Shaping a minibinder to a Chloroflexota STAS domain

A histidine, able both to form hydrogen bonds and to lie flat against other side chains, sat on one helix of the site, between a lysine and a stretch of hydrophobic surface. The site belonged to a STAS domain-containing protein from Chloroflexota, and the binder was a helical protein of 70 residues. Every structure here was computed, and designs were judged on their predicted interfaces, with no affinity measured.

Target sequence: MEIKVSTQNGRVPITILHVDGNLDSNTAVPFQKKAEELIKGGARYILIDLAHSSFVTSRGLGAIHQIFKELNAIHPDATLNEEDIRKGIFAGTYTSPYLKVANLSEESKLVFKTTGFDLYIESYDDTKEAIAAF

Starting binder: SDDEYFEVLQKKFVLKLFRSGGYDELLEILFEDDGDDEISEENLEEKYEKAIKNNPKIAKLYEEAIELLQ

A model of the two together, with the target as the first chain:
Amino acid sequence: MEIKVSTQNGRVPITILHVDGNLDSNTAVPFQKKAEELIKGGARYILIDLAHSSFVTSRGLGAIHQIFKELNAIHPDATLNEEDIRKGIFAGTYTSPYLKVANLSEESKLVFKTTGFDLYIESYDDTKEAIAAF
Amino acid sequence: SDDEYFEVLQKKFVLKLFRSGGYDELLEILFEDDGDDEISEENLEEKYEKAIKNNPKIAKLYEEAIELLQ
């Protein structure tokens, strides 16, 4: 598994993690650690590009959820505590401004929907749309 | 259809988990048994059934979601 990192400047500087292969027990921990290193180094807006990933596993979803939590914790502009975030997700008024995904397979889209990830992490059919949405 | 009913029920259930703070607990249960198998709609349904059967707090929230659809 290979993770390539690129940056794009939209309204904010976006760090793009290009996942080449599937996120499983062998790759999800290195993937999560890579994202944590980038955040420690200054990354604040992350796009996960899954164009070369055929499916998701439990470990992959767990890693994505932990990255969501870490970005919320690091942002100095975060005005909402965890309870307010949960209330916003419940009301349909909050999704992550810091973490988005792009290029989910059709099977992975279904998994995102069924697990509730689509309620708080926005997904896009291509990288350009995702970048523009930050 | 029955698929549309369960899709709406599932969404309401997950939303109640967010409201109550139980979503992280659900994820831990859903993901406890493996990390390497592809997740599909069919095996996710089985994981949800197991979580509801084995966790009274989650079961209560699921029943409440059912009541909202009544």

In the starting model, the binder's first helix lay against target Ile89, Phe90 and Leu119. Its second helix met that histidine, His65, along with Leu61, Lys69, Phe117 and Tyr120. An acidic binder loop ran past target Ser25 and Phe55 through Ser58, and the third helix rested on target Thr114 and Thr115. Each variant was made from, and compared with, the best design so far, called the working design.

The first variant changed binder Leu15 to Ile and Asp36 to Thr, and it ranked far lower. Leu15 had rested on target Phe90 and Leu119, while Asp36 had hydrogen bonded to target Ser25. The variant could not be placed reliably on the target, so its new contacts were unknown and either change could have been responsible.

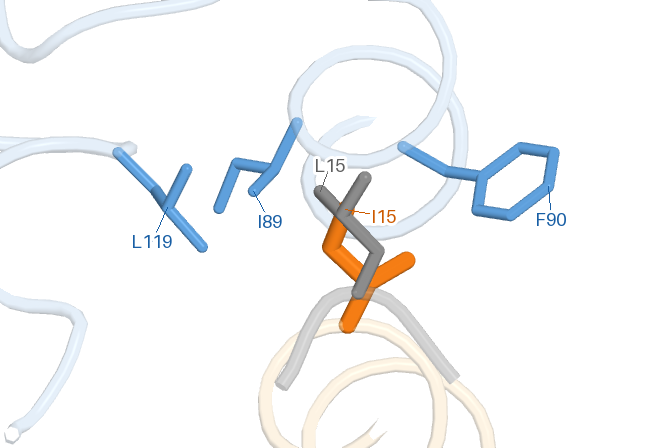
Binder Leu15 to Ile near target Ile89, Phe90 and Leu119, with the old side chain gray, the new one orange and target residues blue. Dashes in these pictures mark polar contacts in a single prediction; the text counts only contacts that most of the models share.

Changing binder Leu15 to Val and Asp37 to Leu gave a much poorer predicted binder, again without a dependable model. Asp37 had only grazed target Val56 and Thr57, which made position 15 the likelier cause. Valine and isoleucine both branch next to the backbone, so they suit helices less well than leucine and may have missed Phe90 and Leu119.

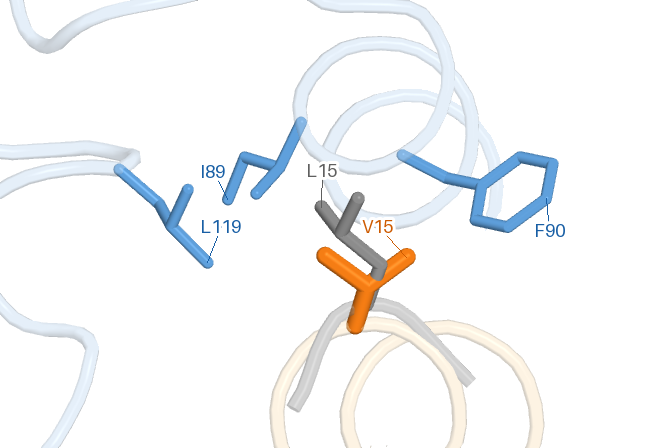
Binder Leu15 to Val, with target Ile89, Phe90 and Leu119.

With binder Lys16 to Gln and Ser40 to Thr, predicted binding was improved. Gln16 brushed target Phe90 just as the lysine had, and Thr40 came lightly against target Glu107 and Val111, where serine had made no lasting contact. Such faint contacts did not explain the gain. Both changes entered the working design.

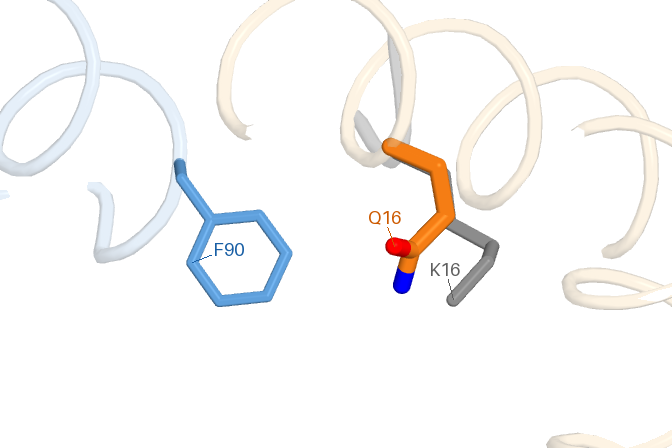
Binder Lys16 to Gln beside target Phe90.

Binder Phe18 to Trp, paired with Gly35 to Leu, left the ranking about level. The larger ring kept target Ile89 and Tyr120 and leaned on Arg86, but lost Leu119 and the backbone hydrogen bond to Arg86. Leu35 gained a backbone hydrogen bond to target Thr57 and contact with Arg59. Gains and losses may have cancelled, and neither change was kept.

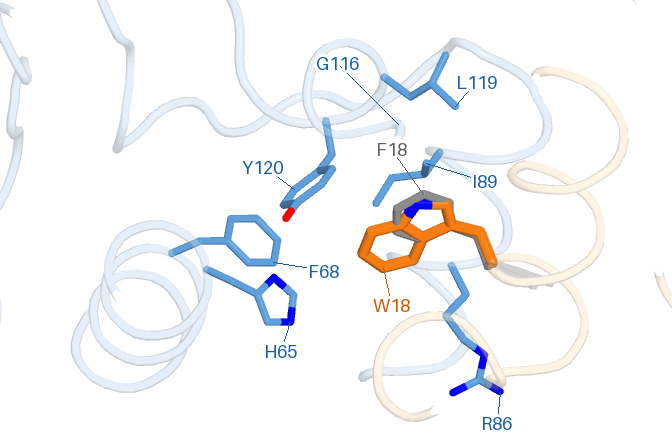
Binder Phe18 to Trp among target residues including Arg86, Ile89, Leu119 and Tyr120.

For binder Asp37 to Glu alone, predicted binding was essentially unchanged. The longer acid skimmed target Ser58 as well as Val56 and Thr57, but apparently found nothing to hold. Asp37 stayed.

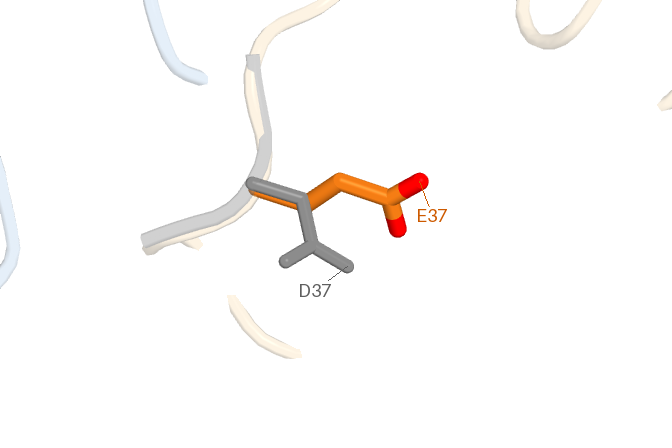
Binder Asp37 to Glu, with no target residue near enough to be drawn.

Binder Asp24 to Glu also finished about even in the prediction. Glutamate preserved the hydrogen bond to target His65 and the salt bridge to Lys69, and added packing against both. Either acid seemed able to serve this pair, and the working design kept aspartate.

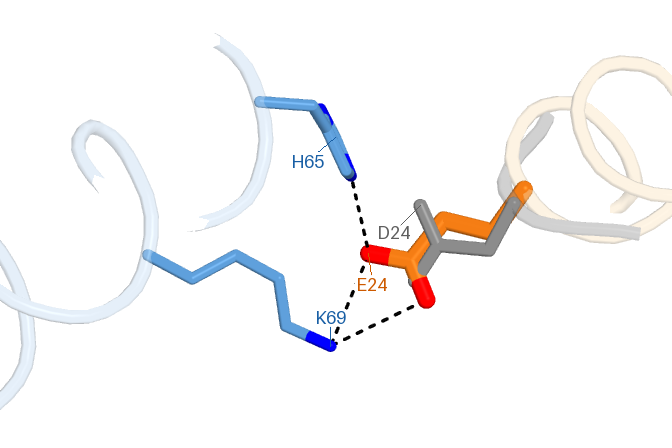
Binder Asp24 to Glu, with target His65 and Lys69.

A variant combining binder Leu15 to Val with Leu44 to Ala underperformed badly in silico, and its position on the target was uncertain. Leu44 had covered target Thr114 and Thr115, whose methyl groups offer a nonpolar surface. Shortening both leucines probably weakened the packing of the first and third helices at once.

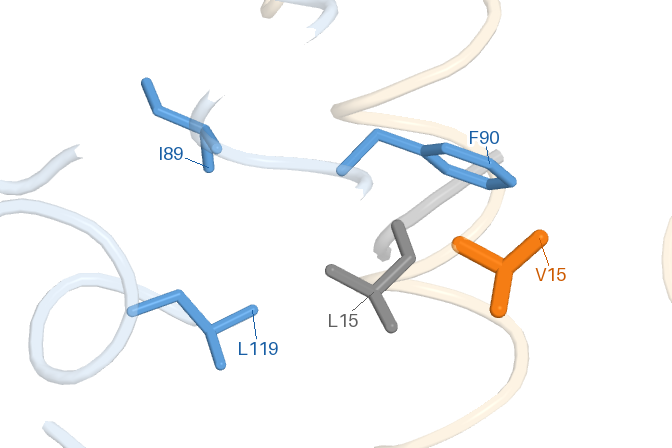
Binder Leu15 to Val laid onto the earlier design's pose, with target Ile89, Phe90 and Leu119.

Binder Asp24 to Glu returned alongside Glu38 to Asp, and the pair came out behind in the prediction. Glu24 behaved as before, but Asp38 met target Thr57 instead of Phe55. The loop also lost its hydrogen bonds from binder Asp36 to the backbone of target Ser25 and from binder Ile39 to the backbone of target Val56. Since Glu24 alone had been neutral, the shorter residue at 38 had probably unsettled the loop.

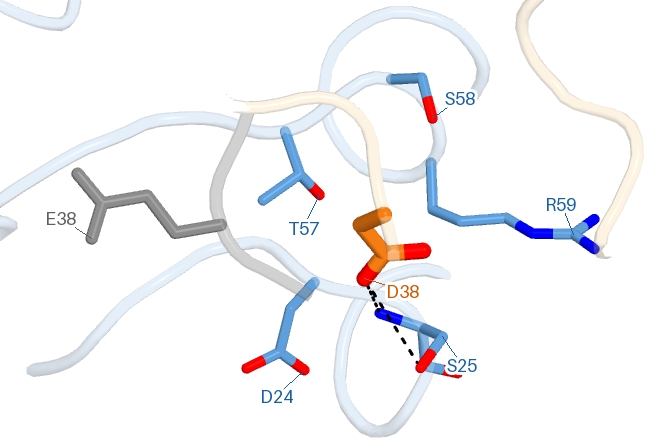
Binder Glu38 to Asp, with the old binder laid onto the new pose, near target Ser25, Thr57, Ser58 and Arg59.

Predicted binding was sharply reduced by binder Gln16 to Glu with Phe31 to His, and no trustworthy complex emerged. Gln16 had hardly reached target Phe90, whereas Phe31 had lain against Ser58 and Leu61. A smaller, polar ring would plausibly cover that leucine poorly, although the added charge at 16 could not be ruled out.

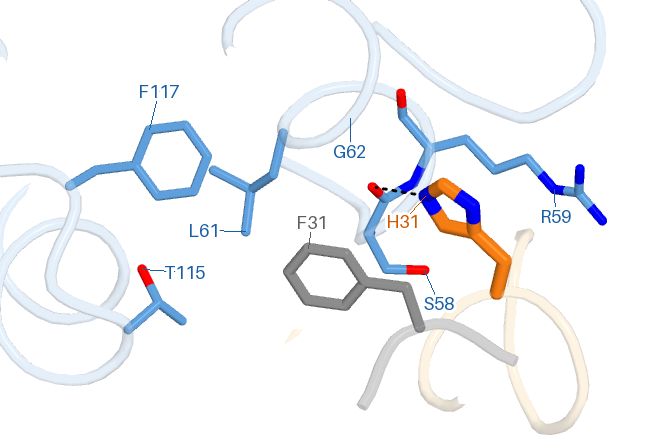
Binder Phe31 to His, with target residues including Ser58, Leu61 and Phe117.

The variant with binder Glu7 to Ser and Leu27 to Phe ranked lower. Serine gave up the salt bridge to target Lys113. Phe27 kept target His65 and Phe117 and spread onto Leu61 and Gly62, but binder Phe31 lost Leu61 and binder Asp24 lost its salt bridge to Lys69. Despite new contacts with target Ser58, Thr114 and Thr115, the missing charge, crowding by the ring, or both may have cost more.

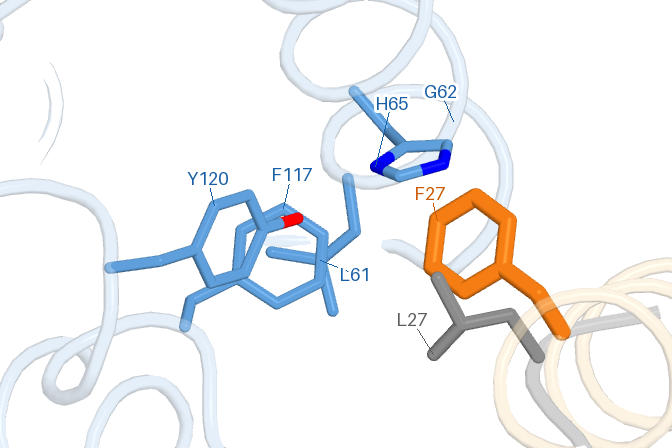
Binder Leu27 to Phe among target Leu61, Gly62, His65, Phe117 and Tyr120.

Binder Leu15 to Ile, this time with Asp34 to Tyr, fell far behind in the prediction and had no settled pose. Asp34 had been only a distant neighbor of target Ser58. Every variant with a beta-branched residue at 15 had now fared this way, whatever its companion change. That strongly suggested a need for leucine's shape against Phe90 and Leu119, though position 15 was never changed alone.

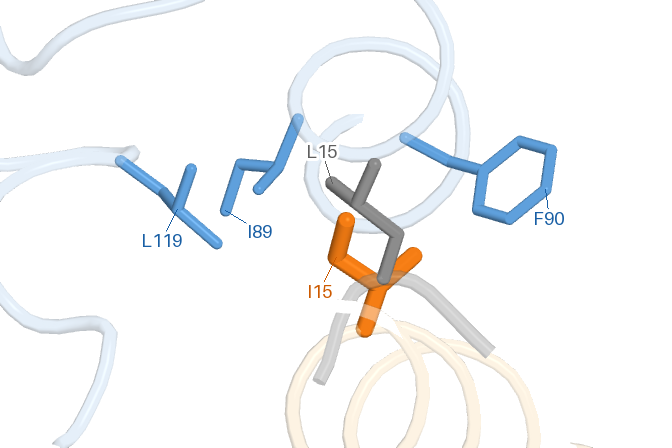
Binder Leu15 to Ile, shown with target Ile89, Phe90 and Leu119.

Binder Val14 to Ala and Leu44 to Pro together made a far poorer predicted binder, with no credible placement. Alanine shortened a side chain that had touched target Leu119. Proline, which lacks the backbone hydrogen a helix needs, may have distorted the third helix as well as uncovering target Thr114 and Thr115.

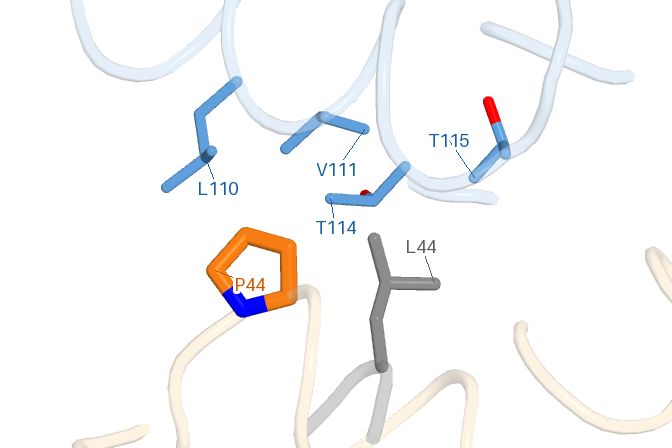
Binder Leu44 to Pro near target Leu110, Val111, Thr114 and Thr115.

A variant carrying binder Val14 to Leu and Glu38 to Pro outperformed the working design in silico. Leu14 reached target Thr115 and Gly116 in place of Leu119, and binder Tyr23 also settled against Gly116. Pro38 kept the contact with target Phe55 while removing a negative charge near target Glu107. Fuller packing, less repulsion and a stiffer loop were all plausible contributors, and both changes were carried forward.

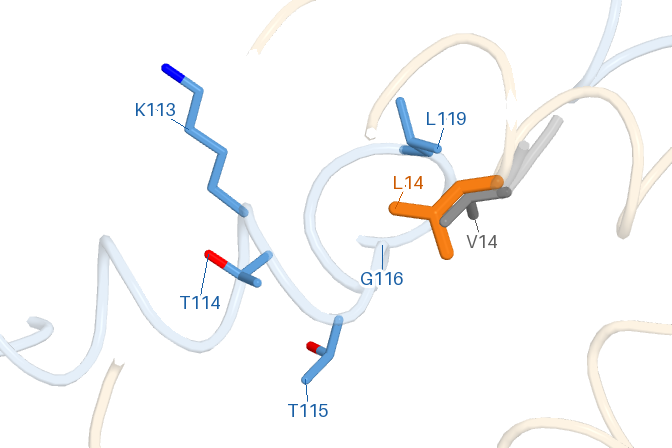
Binder Val14 to Leu, with target Lys113, Thr114, Thr115, Gly116 and Leu119.

On its own, binder Tyr23 to Ala ranked far lower. The tyrosine had fitted against target His65, Gly116 and Tyr120 and hydrogen bonded to the backbone of Thr115, whereas alanine held no steady contact. Binder Lys11 also lost target Leu119, Phe18 lost its bond to Arg86, and Phe31 lost Leu61. Losses so widespread suggested that the tyrosine had helped seat both the first and second helices.

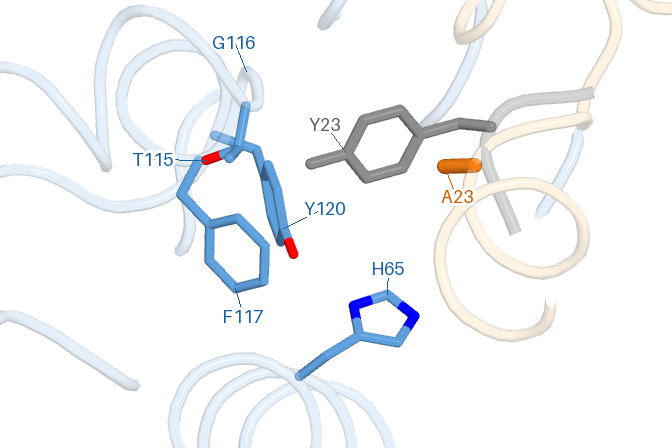
Binder Tyr23 to Ala among target His65, Thr115, Gly116, Phe117 and Tyr120.

Binder Phe18 to Val made little difference to predicted binding. Valine touched target Arg86 and Ile89, but gave up Leu119, Tyr120 and the backbone hydrogen bond. The ring's broader contacts were apparently dispensable, in keeping with the level result for the tryptophan variant. Phe18 remained in the working design.

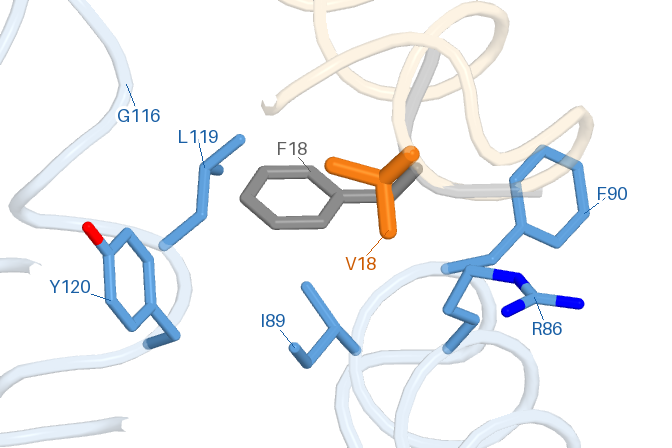
Binder Phe18 to Val, with target residues including Arg86, Ile89, Leu119 and Tyr120.

The single change of binder Asp36 to Gly produced a better predicted binder. The aspartate had hydrogen bonded to target Ser25, but had also pressed against the target's own Asp24, a like charge. Glycine made only glancing contacts, and binder Asp34 gained a hydrogen bond to target Ser58. Relief of repulsion, perhaps with added backbone freedom, seemed to outweigh the lost bonds. Gly36 was adopted.

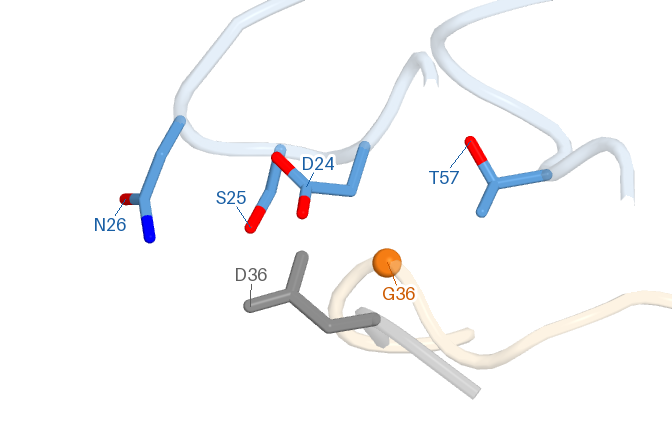
Binder Asp36 to Gly near target Asp24, Ser25, Asn26 and Thr57.

When binder Phe18 to Met was combined with Tyr23 to Met, predicted binding dropped steeply and the complex could not be modelled with confidence. Position 18 had already tolerated valine, so suspicion fell mainly on position 23. Methionine offered neither a flat ring for target His65 and Tyr120 nor a hydroxyl for the backbone of Thr115.

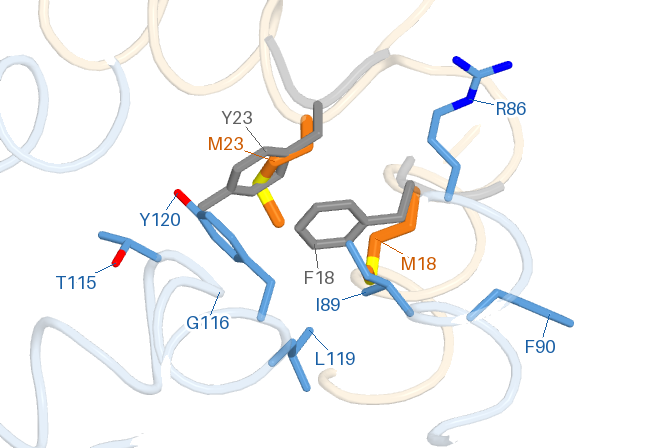
Binder Phe18 to Met and Tyr23 to Met laid onto the earlier design's pose, with target residues including Ile89, Thr115, Leu119 and Tyr120.

Binder Gly35 to Ser with Ile39 to Leu came out ahead in the prediction. Ser35 made no lasting target contact. Leu39 kept the backbone pairing with target Val56 and the packing on Thr57, Leu61 and Val111, but left Ser58. Binder Asp34 traded its bond to target Ser58 for contact with Arg59, and binder Leu44 reached target Val111. The loop may have seated better, though neither change could be credited separately. Both were kept.

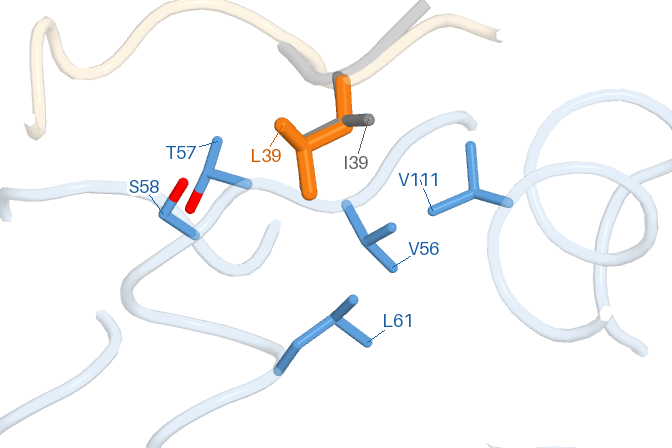
Binder Ile39 to Leu, with target Val56, Thr57, Ser58, Leu61 and Val111.

That variant was the best overall, ranking far above the start with a confidently predicted interface. It carried Val14 to Leu, Lys16 to Gln, Gly35 to Ser, Asp36 to Gly, Glu38 to Pro, Ile39 to Leu and Ser40 to Thr.

Final binder: SDDEYFEVLQKKFLLQLFRSGGYDELLEILFEDDSGDPLTEENLEEKYEKAIKNNPKIAKLYEEAIELLQ

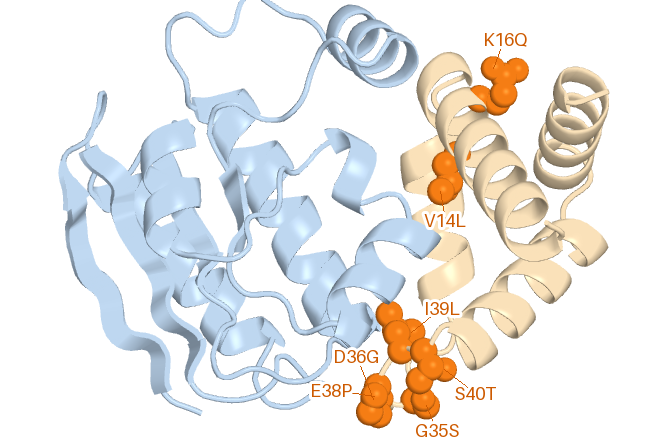
The whole final complex, with the target pale blue, the binder pale orange and side chains that differ from the start as orange spheres.

For this target, the predictions favored a tyrosine at binder position 23, set against target His65, Gly116 and Tyr120 and bonded to the backbone of Thr115. With less certainty, because the changes came in pairs, they favored leucines at binder 14, 15, 27, 39 and 44 and phenylalanine at 31, covering the surface around target Leu61, Phe90, Val111, Thr115, Phe117 and Leu119. Acids suited binder 7, 24 and 34, opposite target Lys113, Lys69 and Arg59. The favored loop had glycine at 36, proline at 38 against target Phe55, and a backbone paired with target Val56. Binder 18 accepted hydrophobic side chains of varied size.

The predictions argued against replacing Tyr23 and against an acid beside target Asp24. More tentatively, they disfavored beta-branching at binder 15, alanine or proline at 44, a polar ring at 31, extra bulk at 27 and aspartate at 38.